# Side-chain swaps in an antibody Fv against ferrous iron transport protein A

This site on bacterial ferrous iron transport protein A posed a mixed chemical problem. Small nonpolar side chains lay among hydroxyl, amide and charged groups, so a binder had to cover the former without stranding the latter away from water or a polar partner.

Target sequence: MYSLLANLRPGARGHVAAVDWDRMSLPEGRRLRELGLIEGANVELLHRGSLFLKDPLAVRVGRTTIIIRLAHAAAISIAEGAAA

Starting Fv: VH: QVQLTESGPGLVAPSQSLSITCTVSGFSYTSDVVHWVRQPPGKGLEWLVVIFSDGSGSYNSALKSRLSISKDNSKSQVFLKMNSLQTDDTAMYYCARGYNMPYWGQGTTLTVSS VL: DIELTQSPATLSVTPGDSVSLSCRASQSVNDHLHWYQQKSHESPRLLIKYANTLQSGIPSRFSGSGSGTDFTLSINSVETEDFGMYFCQQVDSFPRTFGGGTKLEIK

The predicted pose of the binder on its target:
């Protein structure tokens, strides 16, 4: 139902329910907003980093694929499977 | 300047329904999530529910069948409804705003008694 | 649901003592653990977020440590205004859950 973006399995889809913007620096938050990773955005977790690191994550946001750090993905709550 | 104020009926008979309102002032361009938390007299905190900006919510598992949450953005109000009240629902009820709950109301007491 | 166990239930100290309060999670919550203070007849107050990040306006004598399942809130040189209840909260998963609390009281 609701999970952190950092805790999704690859291939999981949903939309952004809430973001803890205070967990991010101002430049980092601005970057994510500019890329469309905001409340209401449709997302899909594509894959995680290397075999030994869970960082970074590849996330589809709308039509764009972005790379996000695990720490920031851990500040984003996702409503799973709730396509418009 | 964030302020939250809870208001509710104070005293309710068993088996009745509760409706509590959280009035939120100081709208800003931040996350608009609101949580409800209760505290029975002399006891700890129990998280009840969060409402997200789109009006959906995530509920306490044990209470999910009795709880519903909604909001009216034009009035800056969030509404908690709980059905089938029993005496062990007697508690202070708080609303809290923000992802990490930095802003809390003063709470409103609900007593469930015959 | 993730259960949080706080210990001790009560801690009696003299102002000036340094203390540590424990919170243990039933499964890993990574660093997604917050601490709240609640004084008598007041609403809870956020102290520490994400295990070790001090909330704005909170005195530096408060600190947090830990990750995974074991977490500690430390108060260096307790002051008289610090007596009250302390709760941990996990924010790794839904539903959110609180620990049962630790009462910090004057000896």
């Amino acid at each position: 139902m609701y999970s952190l973006l950092a805790n999704l399995r690859p291939g999981a889809r949903g939309h952004v329910a809430a973001v803890d913007w205070d967990r991010m620096s101002l430049p980092e938050g601005r970057r994510l907003r500019e890329l469309g990773l905001i409340e209401g955005a449709n997302v899909e977790l594509l894959h995680r980093g290397s075999l030994f690191l869970k960082d970074p994550l590849a996330v589809r946001v709308g039509r764009t694929t972005i790379i996000i750090r695990l720490a920031h993905a851990a500040a984003i709550s996702i409503a799973e499977g709730a396509a418009a | 300047q964030v302020q939250l104020t809870e208001s509710g009926p104070g005293l309710v008979a068993p088996s009745q329904s509760l409706s509590i309102t959280c009035t939120v002032s100081g709208f800003s361009y931040t996350s608009d999530v609101v949580h409800w938390v209760r505290q029975p007299p002399g006891k700890g905190l129990e998280w009840l529910v969060v409402i997200f900006s789109d009006g959906s919510g995530s509920y306490n598992s044990a209470l999910k069948s009795r709880l519903s949450i909604s909001k009216d953005n034009s009035k800056s109000q969030v509404f908690l409804k709980m059905n089938s009240l029993q005496t062990d629902d007697t508690a202070m009820y708080y609303c809290a705003r923000g992802y990490n709950m930095p802003y809390w109301g003063q709470g409103t007491t609900l007593t469930v008694s015959s | 649901d993730i259960e949080l166990t706080q210990s001790p239930a009560t801690l009696s100290v003299t102002p000036g003592d340094s203390v540590s309060l424990s919170c243990r999670a039933s499964q890993s919550v990574n660093d997604h653990l917050h601490w709240y203070q609640q004084k008598s007849h007041e609403s809870p107050r956020l102290l520490i977020k994400y295990a070790n990040t001090l909330q704005s306006g909170i005195p530096s004598r408060f600190s947090g440590s830990g990750s995974g399942t074991d977490f500690t809130l430390s108060i260096n040189s307790v002051e008289t205004e610090d007596f009250g209840m302390y709760f941990c909260q996990q924010v790794d998963s839904f539903p959110r859950t609180f620990g049962g609390g630790t009462k910090l009281e004057i000896k």

All structures and outcomes were computed, and each judgment of binding rested on a predicted interface score, not a measurement. Numbering ran sequentially along each chain, without an antibody scheme. Binder residues are marked VH or VL, and all others belong to the target.

In the starting model, VH Phe52 and VH Tyr99 covered the stretch from Ala17 to Asp20, while VL contacted Tyr2, Leu4, Asp20, Arg23 and Ala74. Each round altered the best design so far, called the working design, and its swaps were kept only if they scored above it.

## Round 1

Swapping VH glycine 57 to alanine and VH proline 102 to tyrosine gave a variant that scored below the working design. VH residue 57 only grazed Tyr2 in either form, and VH residue 102 never held a steady target contact. The contacts did not explain the drop, although replacing glycine or proline can alter loop shape.

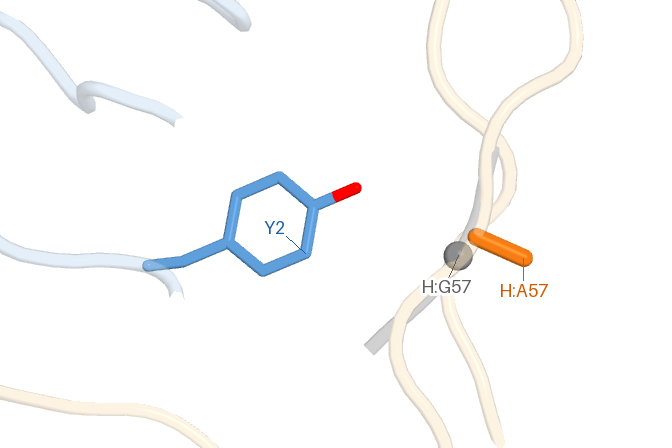
VH glycine 57 to alanine beside Tyr2, with the old side chain gray, the new one orange and target residues blue. Only one of the repeated predictions is pictured each time, with dashes for its possible hydrogen bonds; the text counts only contacts that most of the models share.

## Round 2

With VH asparagine 100 to tyrosine and VL histidine 32 to tyrosine, the Fv scored far below the working design. VH Asn100 had hydrogen-bonded to Asp20, and VL His32 had rested against Leu4 and Ala74, bonding to the latter's backbone. The variant could not be placed reliably, perhaps because the larger rings did not fit.

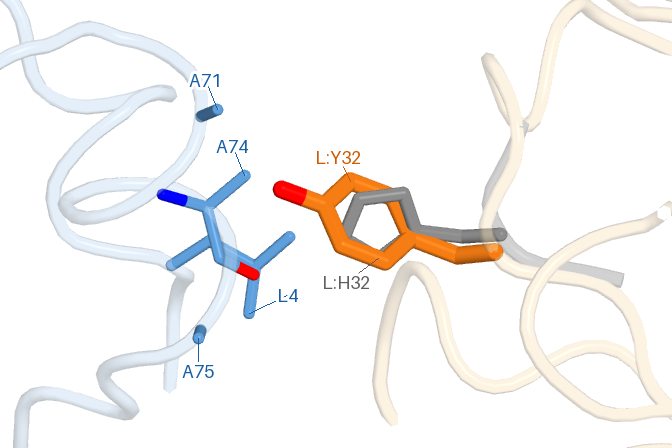
VL histidine 32 to tyrosine near Leu4 and Ala74, overlaid on the earlier pose.

## Round 3

VH asparagine 100 to arginine, paired with VL aspartate 31 to tyrosine, scored below the working design. In a changed pose, VH Arg100 formed a salt bridge with Glu39 and bonded to the Ala17 backbone. These gains apparently did not repay the loss of the VH Asn100 bond to Asp20 and the VL Asp31 salt bridge to Arg23.

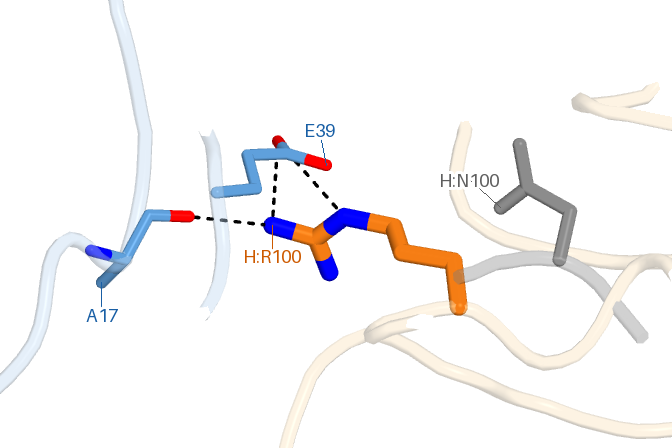
VH asparagine 100 to arginine near Ala17 and Glu39, with the old binder overlaid on the new pose.

## Round 4

The swaps VH serine 56 to asparagine and VH glycine 57 to lysine scored far below the working design. VH Ser56 had hydrogen-bonded to Tyr2, which VH Gly57 brushed. No dependable pose emerged, and this turn may have had little tolerance for longer side chains.

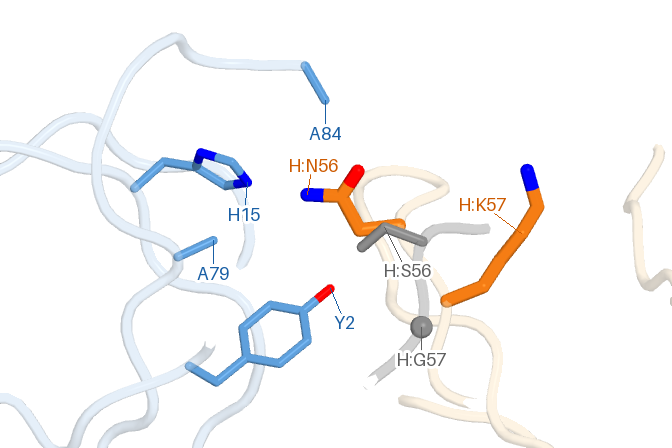
VH serine 56 to asparagine and VH glycine 57 to lysine, with Tyr2 and His15.

## Round 5

Changing VH tyrosine 99 to methionine and VL aspartate 92 to asparagine put the score far below that of the working design. VH Met99 still lay against Ala18 and Asp20 but lacked the tyrosine's Val19 contact and hydrogen bond to Ser77. VL Asn92 gained a bond to Asn7, making the missing phenol the likelier cause.

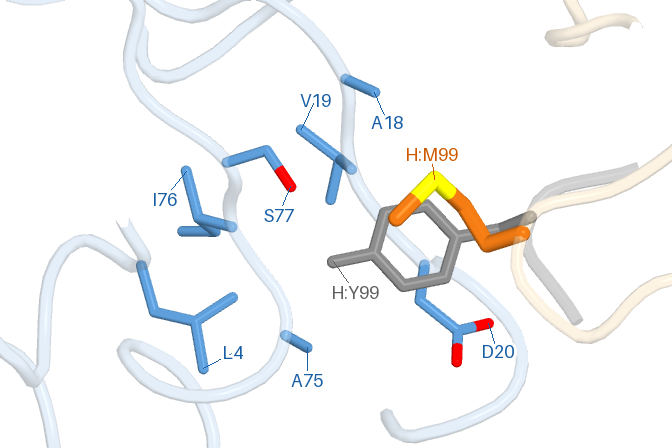
VH tyrosine 99 to methionine among Ala18, Val19, Asp20 and Ser77.

## Round 6

With VH serine 53 to lysine and VL phenylalanine 94 to tyrosine, the Fv scored far above the working design and replaced it. VH Lys53 reached Glu39, which the serine had only skimmed, bringing a positive side chain against an acidic one. VL Tyr94 kept the ring contact with Tyr2 and added packing and a hydrogen bond at Ser77, as its hydroxyl allowed.

Elsewhere, VL Asp92 gained bonds to Asn7, while those from VH Asp54 to His15 and VL His32 to Ala74 disappeared. Neither swap could be credited alone.

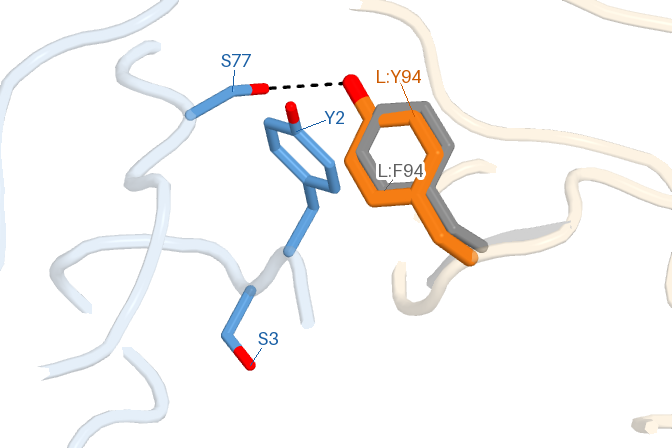
VL phenylalanine 94 to tyrosine beside Tyr2, Ser3 and Ser77.

## Round 7

Together, VH tyrosine 99 to phenylalanine, VL tyrosine 50 to leucine and VL aspartate 92 to leucine scored far below the working design. The swaps removed side-chain groups that had bonded to Ser77, Asp20 and Asn7, respectively, and left the pose uncertain. Hydrocarbon was probably a poor substitute opposite these polar residues.

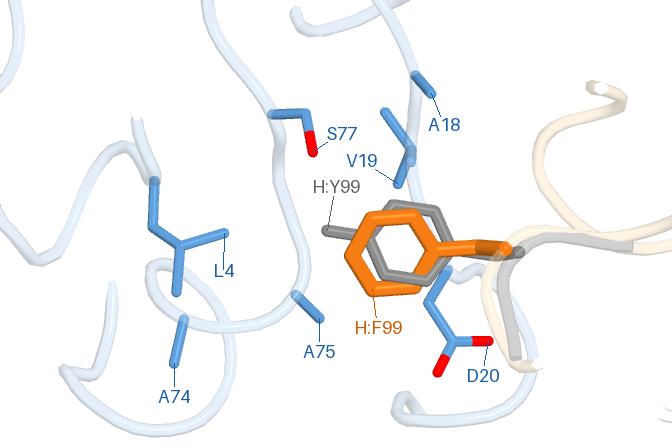
VH tyrosine 99 to phenylalanine near Ala18 and Ser77, overlaid on the earlier pose.

## Round 8

VH serine 58 to alanine, VL valine 91 to isoleucine and VL aspartate 92 to asparagine scored above the working design, and all were carried forward. Like their predecessors, VH Ala58 lay against Tyr2, VL Ile91 grazed Leu4, and VL Asn92 bonded to Asn7 through backbone and side chain. VL His32 regained its bond to the Ala74 backbone and lost its packing against Leu4. These small shifts did not clearly explain the gain.

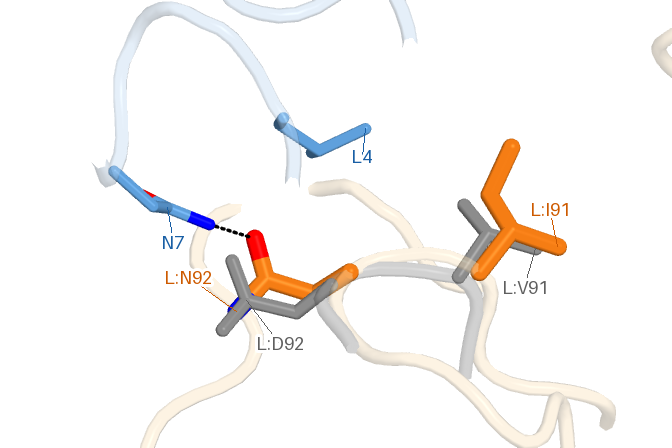
VL aspartate 92 to asparagine and VL valine 91 to isoleucine beside Leu4 and Asn7.

## Round 9

A variant carrying VH tyrosine 99 to glycine, VL tyrosine 50 to glutamate and VL tyrosine 94 to tryptophan scored far below the working design. It had no trustworthy pose. The tyrosine hydroxyls serving Ser77 and Asp20 were gone, and the new glutamate may have repelled Asp20.

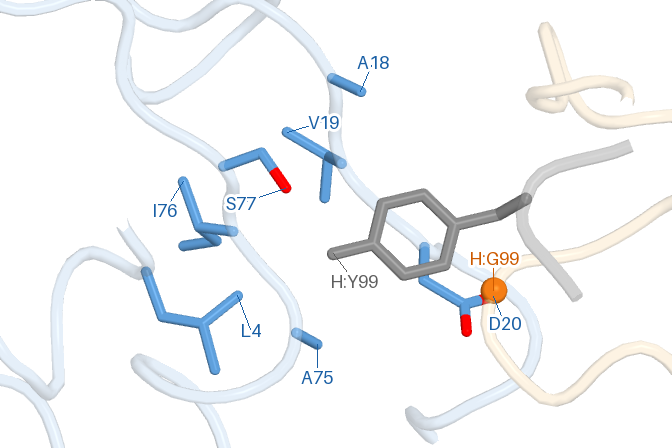
VH tyrosine 99 to glycine, with Ala18, Val19, Asp20 and Ser77.

## Round 10

After VH serine 56 to alanine, VH tyrosine 99 to glutamate and VL histidine 32 to asparagine, the score fell below that of the working design. Their respective hydrogen bonds to Tyr2, Ser77 and Ala74 were lost, as was the VL Asp31 salt bridge. VH Glu99 retained contact with Ala18 and Asp20, but why the penalty was milder than in round 5 remained unclear.

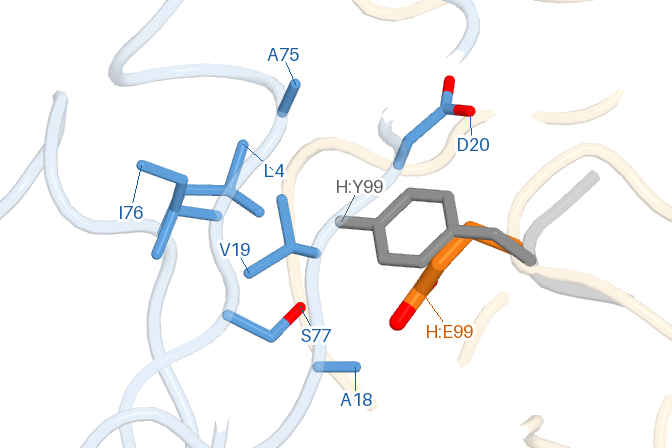
VH tyrosine 99 to glutamate among Ala18, Val19, Asp20 and Ser77.

## Round 11

Combining VH asparagine 100 to alanine with VL aspartate 31 to leucine scored below the working design. The nonpolar replacements gave up the hydrogen bond to Asp20 and the salt bridge to Arg23, and VL His32 lost its Ala74 bond. A new bond from VL Thr53 to Arg23 and added packing at Leu4 and Ala75 seemingly fell short of compensating.

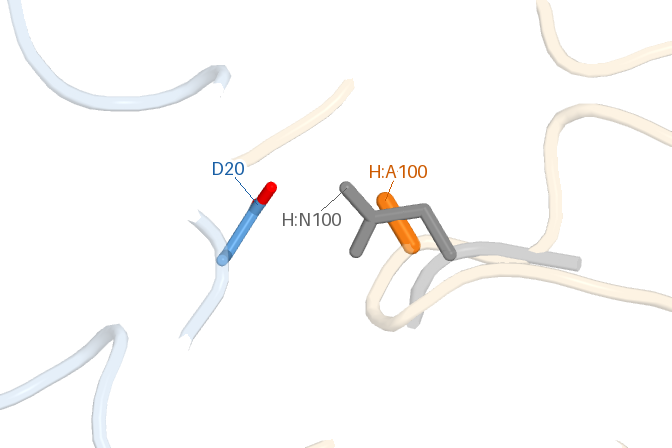
VH asparagine 100 to alanine beside Asp20.

## Round 12

VH glycine 57 to alanine and VL histidine 32 to valine scored about level with the working design and were not kept. VL Val32 leaned on Leu4 in place of the histidine's contacts with Ala74, while the VH Ala57 backbone bonded to Tyr2. Gains and losses may have cancelled, or each may have mattered little.

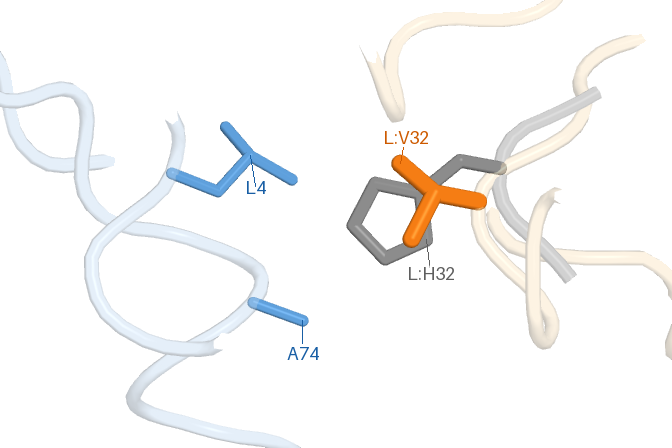
VL histidine 32 to valine near Leu4 and Ala74.

## Round 13

Swapping VH phenylalanine 52 to leucine and VH tyrosine 99 to serine left the Fv scoring far below the working design. The rings had covered Tyr2 and the stretch from Ala17 to Asp20. The smaller replacements probably could not span that surface, though no reliable pose was available to confirm this.

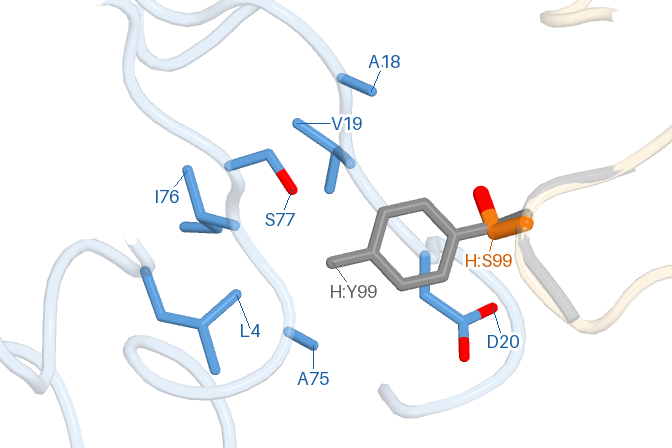
VH tyrosine 99 to serine near Ala18 and Asp20, overlaid on the earlier pose.

## Round 14

The combination of VH phenylalanine 52 to leucine, VH glycine 57 to alanine and VL tyrosine 50 to glutamate scored far below the working design. Its placement was uncertain even with VH Tyr99 intact. Because VH Ala57 had been tolerated in round 12, suspicion fell on the lost rings and on the acid introduced near Asp20.

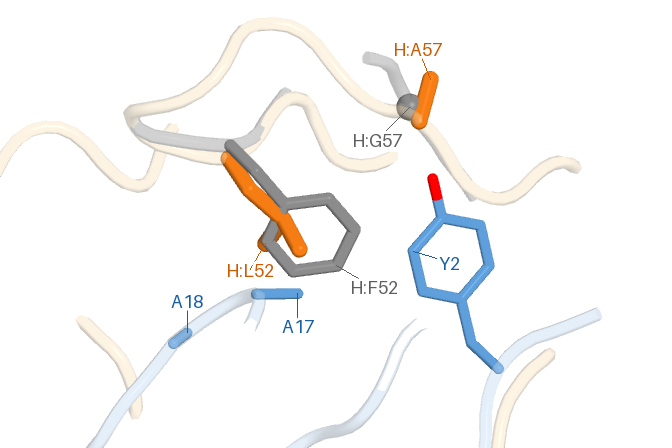
VH phenylalanine 52 to leucine and VH glycine 57 to alanine near Tyr2, Ala17 and Ala18, overlaid on the earlier pose.

## Round 15

With VH glycine 57 to arginine, VL asparagine 30 to valine and VL aspartate 31 to asparagine, the variant scored far below the working design. Neutral VL Asn31 could not keep the Arg23 salt bridge, and VL Val30 lost a faint contact with Asn7. New bonds linked the VH Arg57 backbone to Tyr2 and VL Thr53 to Arg23. The lost charge pair was a plausible contributor but was not isolated.

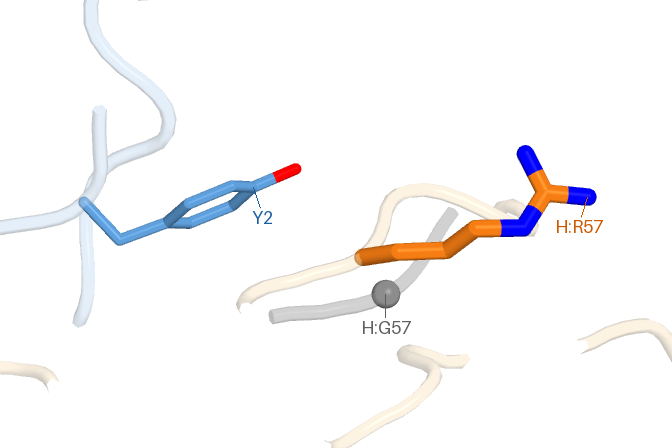
VH glycine 57 to arginine beside Tyr2.

## Round 16

VH phenylalanine 52 to tyrosine, VH glycine 57 to tryptophan and VH tyrosine 99 to aspartate together scored far below the working design. The pose was unresolved. A short acid replacing the ring beside Asp20 may have been repelled, and added bulk may have crowded Tyr2.

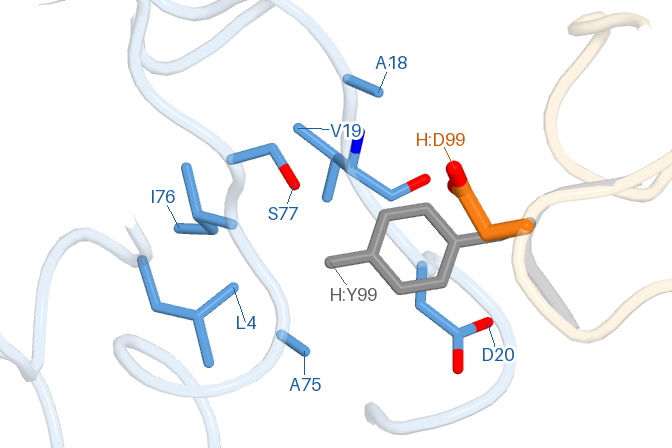
VH tyrosine 99 to aspartate near Asp20 and Ser77, overlaid on the earlier pose.

## Round 17

An Fv bearing VL asparagine 30 to phenylalanine, VL isoleucine 91 to valine and VL tyrosine 94 to aspartate scored far below the working design. VL residues 30 and 91 stayed in marginal contact, and VL His32 gained packing against Leu4. VL Asp94 hardly reached Tyr2 and no longer engaged Ser77, which was the likeliest cause.

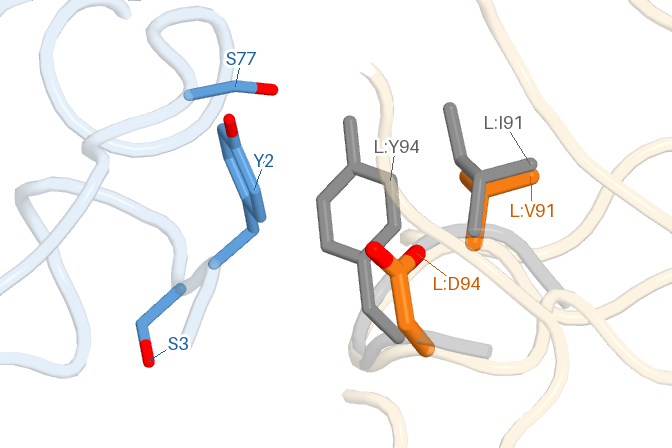
VL tyrosine 94 to aspartate and VL isoleucine 91 to valine, with Tyr2, Ser3 and Ser77.

## The resulting design and the target's preferences

The best design came from round 8 and scored far above the start, with a confidently predicted interface. It carried VH Lys53, VH Ala58, VL Ile91, VL Asn92 and VL Tyr94.

Final Fv: VH: QVQLTESGPGLVAPSQSLSITCTVSGFSYTSDVVHWVRQPPGKGLEWLVVIFKDGSGAYNSALKSRLSISKDNSKSQVFLKMNSLQTDDTAMYYCARGYNMPYWGQGTTLTVSS VL: DIELTQSPATLSVTPGDSVSLSCRASQSVNDHLHWYQQKSHESPRLLIKYANTLQSGIPSRFSGSGSGTDFTLSINSVETEDFGMYFCQQINSYPRTFGGGTKLEIK

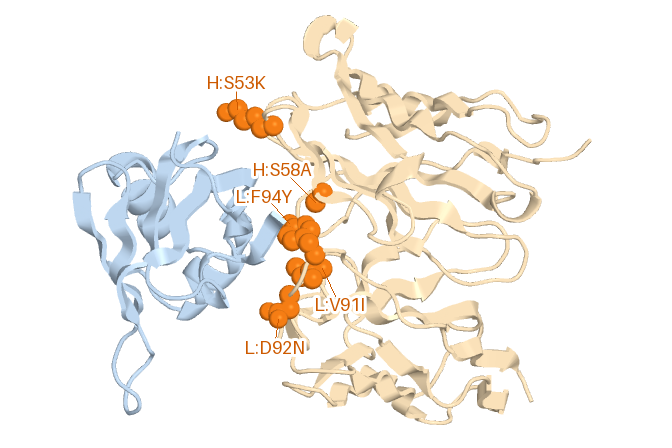
The final complex, with the target pale blue, the binder pale orange and side chains that differ from the start as orange spheres.

The predictions favored aromatic rings over the target's strands: phenylalanine at VH 52 against Tyr2, Ala17 and Ala18, and tyrosines at VH 99 and VL 94 that combined packing with hydrogen bonds to Ser77. Around these, they favored matched polar partners, namely VL Tyr50 and VH Asn100 for Asp20, VL Asp31 for Arg23, VL Asn92 for Asn7 and VH Ser56 for Tyr2. Lysine at VH 53 plausibly suited Glu39, while VL 32 accepted valine alongside VH Ala57.

Variants scored lower when they removed those rings, stripped polar partners, placed acids near Asp20 or put bulky residues at VH 57. Since every round combined swaps, these preferences remained inferences. Overall, predicted binding was best when the aromatic cover was preserved and the target's polar groups each met a complementary side chain.